# A minibinder interface on a TIGR03435 family protein

An arginine on a loop is the most distinctive residue of this site, on a TIGR03435 family protein from Acidobacteriaceae. An 81-residue minibinder surrounds it with aromatic side chains and a glutamate, while pairing its own strands with target strands nearby. All structures and binding effects described here come from computation, and none is an experimental measurement.

The target sequence, which may be one domain of the protein, is: MTRLTGYPMRWLVTVCFAVGACTAQSQSSASPSFDVASVRPNNSSKDGRSHIYSSSNSGNFRAINVPIKALLLQAYALPETQVLGVPSNVGSGMFDIEAKVTPEFDEQLKLLNEEERKTQKRQMLQALLADRFYLVCHKETRQLPIYALVTAQGGVKLAPSKSNGLLINSSYGKLSAQGLTSEGLARELAKIVGRPVVDEIKATGRFDITLLWTPDEGPRSNAVPSADPPPSIYTAVQEQLGVKLEPRKGPVEVLVVDRLDLPTEN

The starting binder is: MSDKGKNKIHVYFIDPSGQSLEVESDLTEEEFEELEEYLEENEDKIKDLEDESRLILEFIAEKRGDPDLAELIKEYFEKKE

Predicted starting complex, target first:
């Protein structure tokens, strides 16, 4: 019963396996890709700033002195606290990326809505990471220790934003933001507490906040004891923002890194 | 209808201590052209991509008429010690 057209069955099995592997990486030949990309380890700016620049009307991507988890955040839209399995040799490195598209590709981007542009640009970065860092990864849901970001007793104290843009300034013991969503607040708090924070407020709109707290760890920063020092982060969010971090165990989407190696240069 | 979503600029900085500055702004097509002219006029101040991104942030602060953002930019980049 294997004869109709000869041996397409052996070809079909091989093709199905290869196609399955390609789709598991979310990479396809039909996906948009960068025309030219430079990927280099950065060993000279290790103590300098990291930065990322992007524009919604261009497919170009630039990152200087960035850790791999920042690149994974850009590619998969998951915060560092939800990325698992990064090997230490890659995870301790800093990288420079300059990736460019053709002018024709930028013209095609202008025909897309904002969500479609974001999706294509993420797929392009995902493909670059697979090609240059040998990234293999998958998403899964895990039961993890988290904080739920909920309304505190007495209601939220989130002032509606006057800004049409986003500003986030984070420093030791201070977070200042304009135009921040409640999901954005959860993301910033996750960085502060080192644990996934799930937004259960789901407030509509954008807010301006200022949050002051005394960090639990870090340099002994008190040059002058205050009669009224800022509270802990957990008290600060209740008193200053009218929100609460409730410890829970719950489902969290995570990116699991199955493979990731140092990049090939050019 | 607004063109705000078409020209969204995103700039993100983080230093080794974990201090960070992130700005996202919608620019009209005209404002984006003005930004390109501003960068060309200040090309002598651009030694690297950090300088370019800092000038982009300064342009955004001026267009918004936002002195708090302007002061934050100054403080963030002057605290490089």
């Amino acid at each position: 019963m294997t004869r109709l057209t000869g041996y397409p069955m052996r070809w079909l099995v091989t093709v199905c396996f290869a196609v399955g592997a390609c789709t598991a990486q979310s990479q396809s030949s039909a996906s948009p890709s960068f025309d030219v990309a430079s990927v280099r380890p950065n060993n000279s700016s290790k103590d300098g700033r990291s930065h990322i620049y992007s524009s919604s009307n261009s497919g170009n991507f630039r990152a200087i002195n960035v850790p791999i988890k920042a690149l994974l955040l850009q590619a998969y839209a998951l915060p560092e606290t939800q990325v698992l399995g990064v090997p230490s040799n890659v995870g301790s490195g800093m990288f420079d990326i300059e990736a460019k598209v053709t002018p024709e590709f930028d013209e095609q981007l202008k025909l897309l809505n904002e969500e479609e542009r974001k999706t294509q640009k993420r797929q392009m970065l995902q493909a670059l990471l697979a090609d240059r860092f040998y990234l293999v990864c998958h998403k899964e849901t895990r039961q993890l220790p988290i904080y739920a970001l909920v309304t505190a007793q007495g209601g939220v104290k989130l002032a509606p934003s006057k800004s049409n843009g986003l500003l986030i300034n984070s420093s030791y013991g201070k977070l200042s933001a304009q135009g921040l969503t409640s999901e954005g607040l959860a993301r910033e708090l996750a960085k502060i507490v080192g644990r996934p924070v799930v937004d259960e407020i789901k407030a509509t709109g954008r807010f301006d906040i200022t949050l002051l707290w005394t960090p639990d760890e870090g340099p002994r920063s008190n040059a002058v004891p205050s009669a009224d020092p800022p509270p802990s982060i957990y008290t600060a969010v209740q008193e200053q923002l009218g929100v609460k971090l409730e410890p829970r165990k719950g489902p969290v989407e995570v990116l699991v890194v199955d493979r990731l190696d140092l990049p090939t240069e050019n | 209808m607004s063109d705000k979503g078409k020209n969204k600029i995103h700039v993100y900085f983080i230093d080794p201590s974990g201090q960070s500055l992130e700005v996202e702004s919608d620019l009209t097509e005209e404002e984006f052209e003005e930004l390109e002219e501003y960068l060309e006029e200040n090309e002598d101040k651009i030694k690297d991509l950090e300088d370019e991104s800092r000038l982009i942030l300064e342009f955004i602060a001026e267009k918004r008429g936002d002195p708090d953002l302007a002061e934050l930019i100054k403080e963030y980049f002057e605290k490089k010690e």

That arginine is target Arg49, and it meets binder Phe13, Glu50, Tyr76, Phe77 and Lys80. The binder's first strand makes backbone hydrogen bonds along target Ser50 to Ser56, and its second does so along target Leu166 to Ser170. Its second helix covers target Tyr53, Arg62 and Ile64, and its third rests on target Leu167 and Asn169. All substitutions are in the binder, and each mutant is built from and compared with the running best, initially the starting design.

## The paired strands and their surroundings

Glu81Gln is predicted to bind about as tightly as the starting design. Neither the acid nor the amide at this C-terminal position makes a steady contact with the target, so the charge probably matters little to the interface. The substitution is not kept.

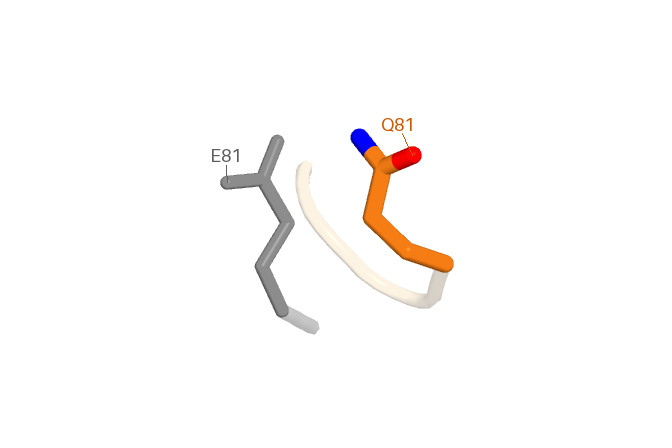
Glu81Gln, with the old binder laid onto the new pose, the old side chain gray and the new one orange; target residues, blue in the close-ups, are too distant to be drawn here. The close-ups each come from a single predicted structure, whose polar contacts are dashed; some don't hold up in repeat predictions, and the text doesn't count them.

Val11Met also leaves predicted binding essentially unchanged. On the first strand, both valine and the longer methionine lie against target Tyr53, suggesting that this ring accepts nonpolar partners of different shapes. Among other small shifts, binder Gln19 gains a hydrogen bond to target Asn169 as binder Ser20 loses one. Valine stays.

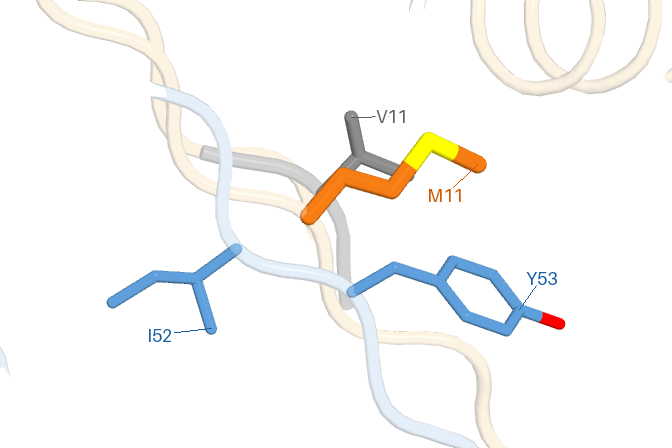
Val11Met beside target Ile52 and Tyr53.

The mutant Gln19Asn + Ser20Thr + Leu49Phe + Glu52Lys is predicted to bind about as well as the running best. Its pose, however, is different. Binder positions 19 and 20, on the second strand, leave target Asn169 to Ser171 for Ser56 and Asn57. On the second helix, binder Phe49 sits against target Ser163 to Leu167 and Gln178, while binder Lys52 meets target Leu167 and Gln178. Lysine cannot make the salt bridge that Glu52 had with target Arg62, which may encourage the move, but no substitution is tested alone. None is carried forward.

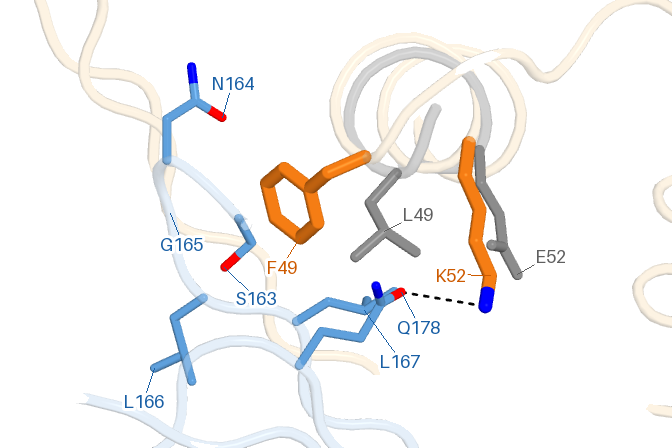
Leu49Phe and Glu52Lys with target Ser163 to Leu167 and Gln178, the old binder laid onto the new pose.

With Pro16His, predicted binding is much the same. The proline, in the loop between the binder's strands, touches target Asp47 and Gly48. Histidine keeps the Asp47 contact and hydrogen bonds to the backbone of target Lys46 and Gly48, while binder Lys6 loses a backbone bond to target Ser56. Exposed hydrogen bonds compete with water, which may explain the lack of gain. Proline is retained.

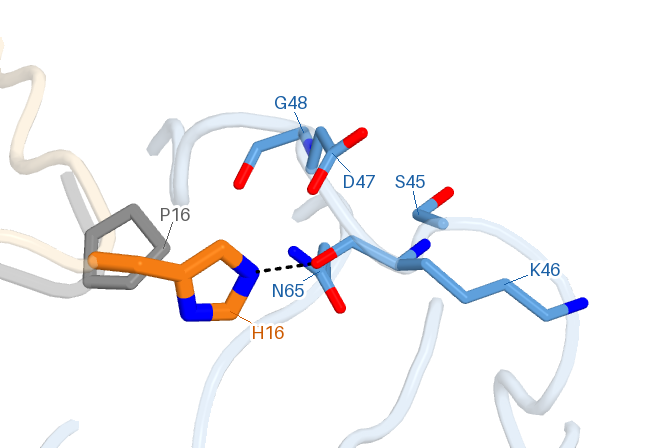
Pro16His near target Lys46, Asp47 and Gly48.

Leu21Phe is predicted to bind more weakly. The second-strand leucine only grazes target Leu167, Ile168 and Asn169, whereas phenylalanine presses against Leu167 and Asn169. Yet target Asn169 loses its contacts with binder Ser20 and Leu72, and binder Tyr76 loses its backbone hydrogen bond to target Arg49. Binder Glu50 also nears the like-charged target Asp47. The ring may disturb its neighbours more than its own contact is worth, and it is rejected.

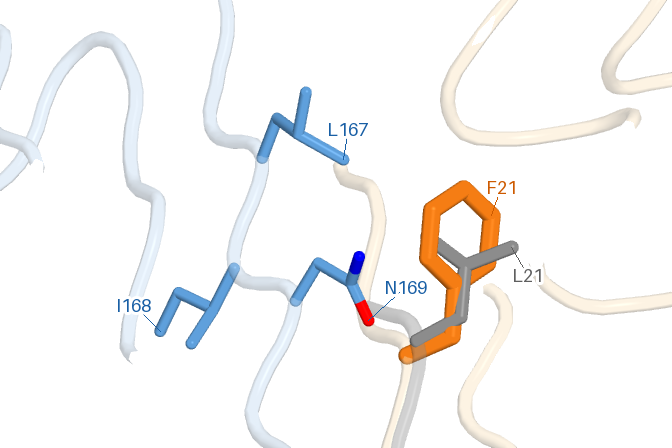
Leu21Phe against target Leu167, Ile168 and Asn169.

Asn7Gln makes no appreciable difference to predicted binding. At the start of the first strand, asparagine hydrogen bonds to target Asn57 and, through its backbone, to target Ser56. The longer glutamine bonds to target Ser55 and rests on Asn57, while the backbone of binder Lys6 switches from target Ser56 to Asn57. This polar patch seems to offer interchangeable partners, and asparagine remains.

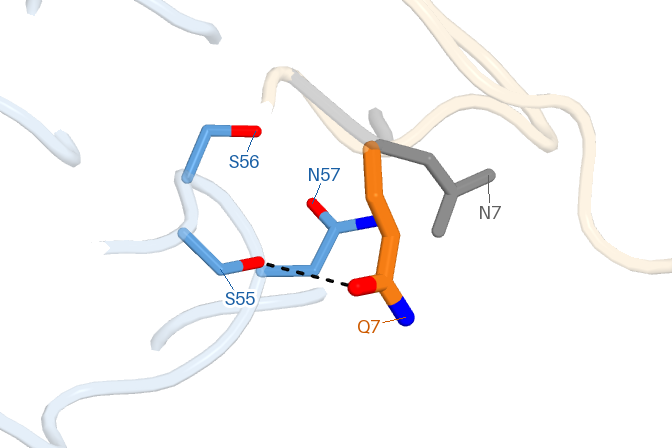
Asn7Gln beside target Ser55, Ser56 and Asn57.

For Leu21Thr, the prediction is weaker binding. Threonine replaces the leucine's faint contacts with a hydrogen bond to target Asn169, so the contacts alone do not explain the loss. Since both a larger aromatic and a smaller polar residue fare worse, leucine may supply the right nonpolar volume to support the binder's second strand. It stays in place.

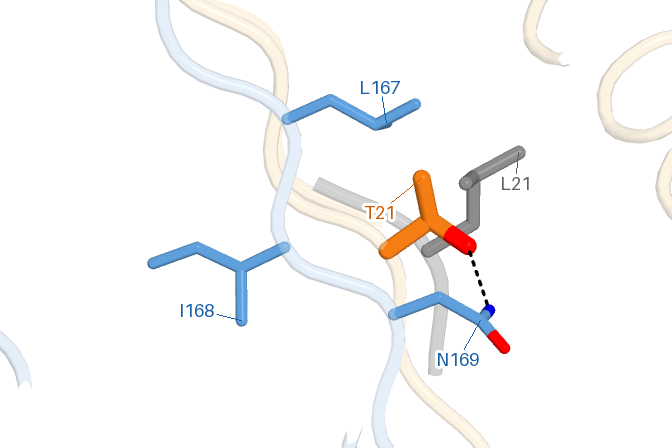
Leu21Thr beside target Leu167, Ile168 and Asn169.

## The helices and strands together

Ile14Glu + Ser20Thr + Leu49Phe + Asp68Gln is predicted to bind more tightly and becomes the running best. On the first strand, Glu14 keeps the backbone pairing with target Ser50, though it loses isoleucine's packing there. On the second, Thr20 preserves serine's backbone bonds and adds side-chain hydrogen bonds to target Ser170. Binder Phe49 covers target Arg62 and Ile64 as leucine did and also reaches Glu98, a broad surface that plausibly suits a flat ring. On the third helix, Gln68 hydrogen bonds to target Gln178, where aspartate had no steady contact. The gain cannot be assigned to any one substitution, and all four are carried forward.

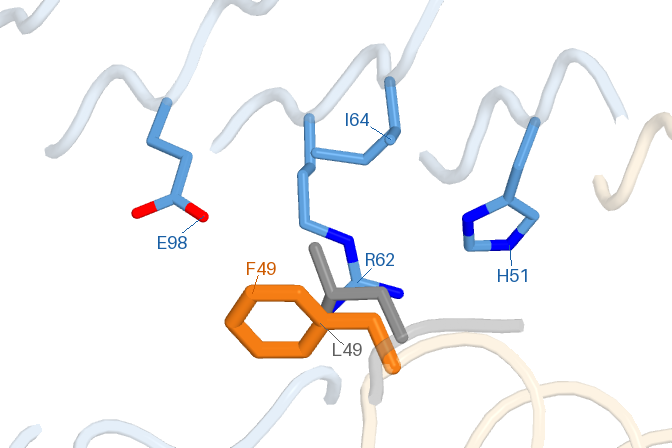
Leu49Phe with target His51, Arg62, Ile64 and Glu98.

Tyr12Phe + Gln19Ser + Ile56Leu + Phe77Ala is predicted to bind neither more tightly nor more weakly than this new running best. Binder Phe12 keeps the strand pairing and packing with target Ile52, neither of which needs a hydroxyl. Binder Ser19 still touches target Ser171, and binder Leu56 still meets target Tyr53. Ala77, on the third helix, gives up the phenylalanine's contact with target Arg49, but binder Asp15 gains a salt bridge to that arginine, possibly compensating. The set is not adopted.

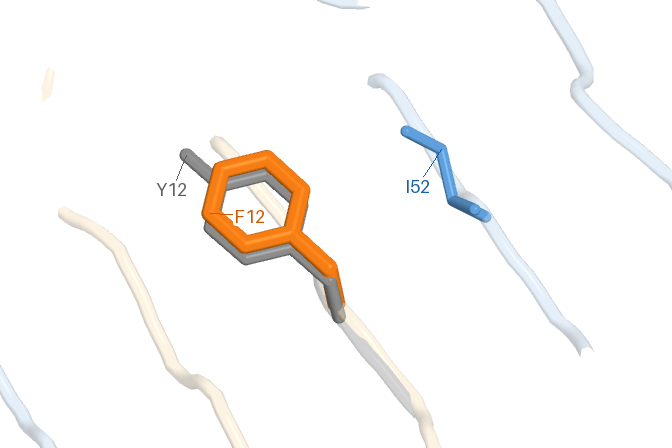
Tyr12Phe beside target Ile52.

Predicted binding likewise holds steady for Lys8Val + Glu29Asp + Phe49Leu + Leu72Gln. Binder Val8 loses the salt bridge to target Glu114 but retains the backbone bonds to target Ser56. Position 29, on the first helix, has no steady contact in either form. The restored binder Leu49 touches target His51, Arg62 and Ile64, but not Glu98. Binder Gln72 stays on target Leu167 and Asn169 and adds a hydrogen bond to Ser176. Losses and gains may cancel, though phenylalanine at binder position 49 appears dispensable in this combination. The running best stands.

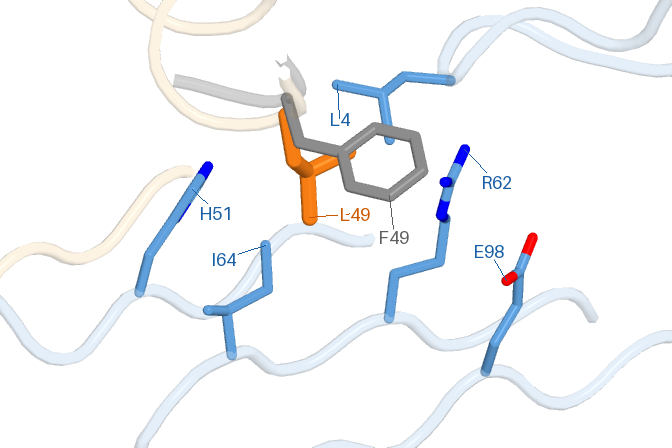
Phe49Leu with target His51, Arg62, Ile64 and Glu98.

Tyr12His + Leu21Pro + Glu22Asp + Glu29His is predicted to bind far more weakly. The pose changes, and the binder's strands exchange partners: position 12 pairs with target Ile168 instead of Ile52, and position 22 with target Ser54 instead of Ile168. Binder Pro21 only skims target Ser54 and Ser55, while binder His29 finds target Pro219. Proline lacks an amide hydrogen and fits poorly within strands, making it a plausible cause at an already sensitive position, although it is not isolated. The mutant is discarded.

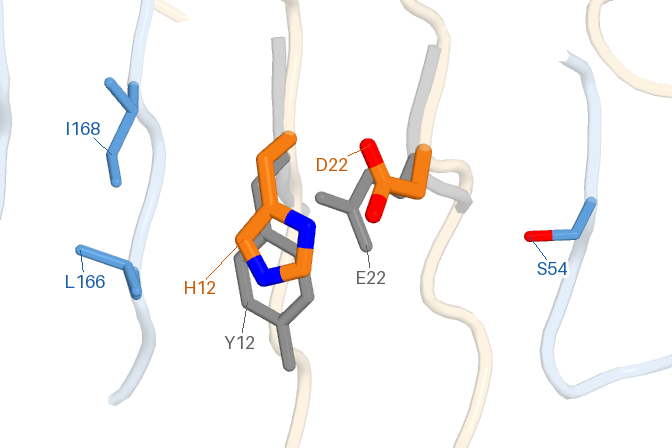
Glu22Asp and Tyr12His with target Ser54, Leu166 and Ile168, the old binder laid onto the new pose.

## The rim of the interface

Asp66Asn is predicted to bind more tightly. In the loop before the third helix, aspartate makes only marginal contact with target Gln178, whereas asparagine hydrogen bonds to it. The side chains are nearly the same size, but the amide is neutral and can donate as well as accept hydrogen bonds, which probably suits a glutamine partner. This single substitution joins the running best.

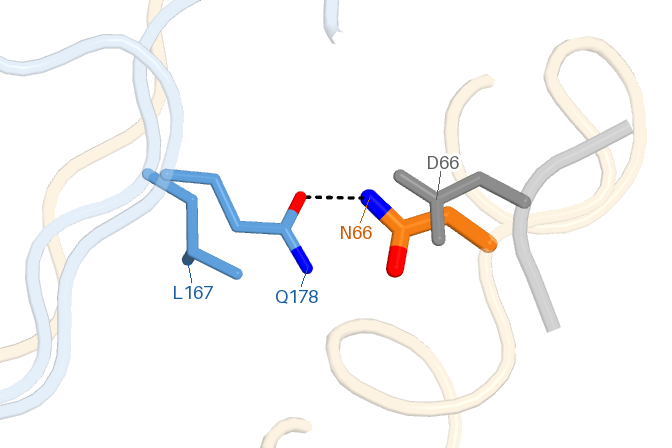
Asp66Asn near target Leu167 and Gln178.

Weaker binding is predicted for Asn7Gln + His10Asn + Arg64Leu + Gln68Asp. Binder position 7 still rests on target Asn57, and position 10 still pairs with target Ser54. Position 64, on the binder's second helix, has no steady target contact before or after. Binder Asp68 hydrogen bonds to target Gln178 but loses glutamine's packing on Leu167, and binder Thr20 loses its side-chain bond to the target Ser170 backbone. A salt bridge between binder Lys80 and target Asp47 appears, though it puts the lysine near target Arg49. Returning an acid to position 68 may be costly, but the cause is unresolved. None of these substitutions is kept.

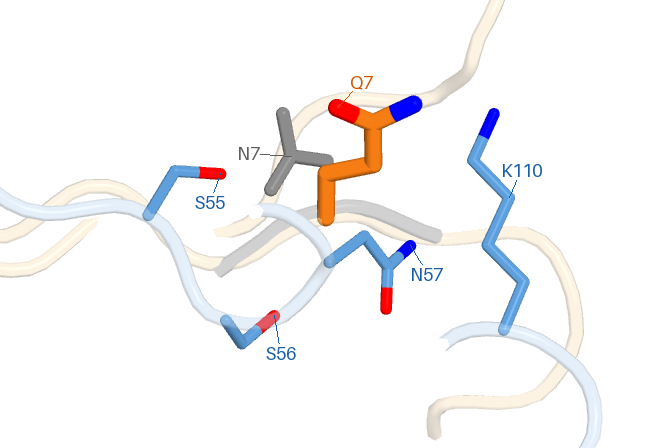
Asn7Gln with target Ser55, Ser56, Asn57 and Lys110.

Met1Ser has no evident effect on predicted binding. Neither N-terminal residue holds a contact with the target. Binder Asp3 loses its salt bridge to target Arg117, which suggests that this peripheral pairing contributes little. Methionine is retained.

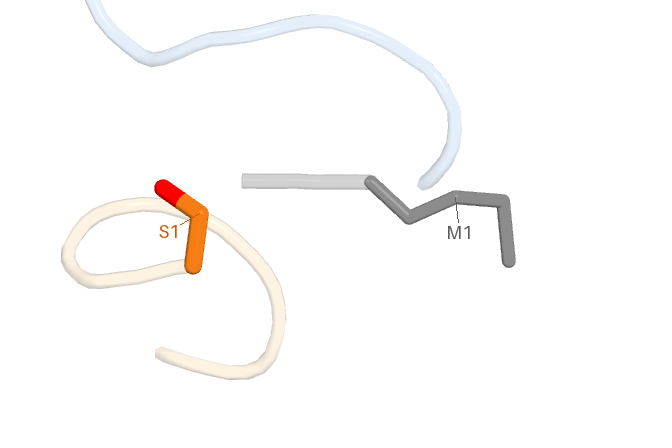
Met1Ser, with the old binder laid onto the new pose and no target residue close enough to be drawn.

His10Asn alone is predicted to bind about as tightly as the running best. Its first-strand bond to target Ser54 runs from backbone to backbone and survives the exchange, while the bridge from binder Asp3 to target Arg117 again disappears. Asn7Gln was also neutral alone, albeit in the starting design, so the loss in the mutant containing both more likely reflects Arg64Leu, Gln68Asp or the combination. Histidine stays.

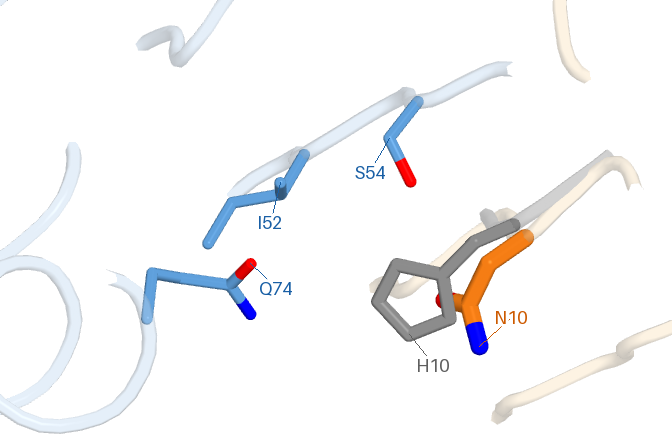
His10Asn with target Ile52, Ser54 and Gln74.

## The resulting interface

The best design overall carries Ile14Glu + Ser20Thr + Leu49Phe + Asp66Asn + Asp68Gln. It is predicted to bind more tightly than the starting design, and its interface is modelled with confidence.

Its sequence is: MSDKGKNKIHVYFEDPSGQTLEVESDLTEEEFEELEEYLEENEDKIKDFEDESRLILEFIAEKRGNPQLAELIKEYFEKKE

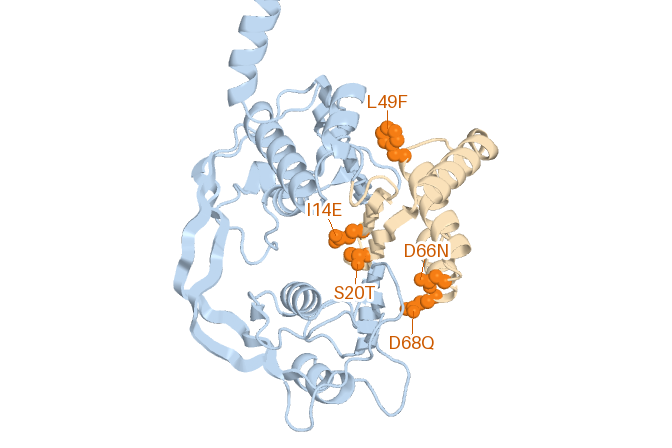
The final complex, with the target pale blue, the binder pale orange and the side chains that differ from the start as orange spheres.

The predictions favor a binder that pairs with both target strands: binder positions 8, 10, 12 and 14 along target Ser56 to Ser50, and positions 20, 22 and 24 along target Ser170 to Leu166. These bonds use the backbone and survive several side-chain changes. Around them, the favored design places nonpolar residues at binder positions 9, 11 and 56 against target Tyr53, phenylalanine or leucine at 49 over target Arg62 and Ile64, and leucines at 69 and 72 on target Leu167. Binder Phe13 and Tyr76 flank target Arg49, and binder Glu50 and Glu52 complement target Arg49 and Arg62, respectively.

The clearest single preference is for a neutral amide at binder position 66, facing target Gln178. Glutamine at 68 and threonine at 20 are also favored, though only on evidence from combined substitutions. The predictions argue against replacing binder Leu21 with phenylalanine or threonine and, less directly, against proline there or an acid at 68. The substitutions tried at the binder's termini, and a rearrangement of hydrogen bonds at positions 7 and 16, offer no predicted gain.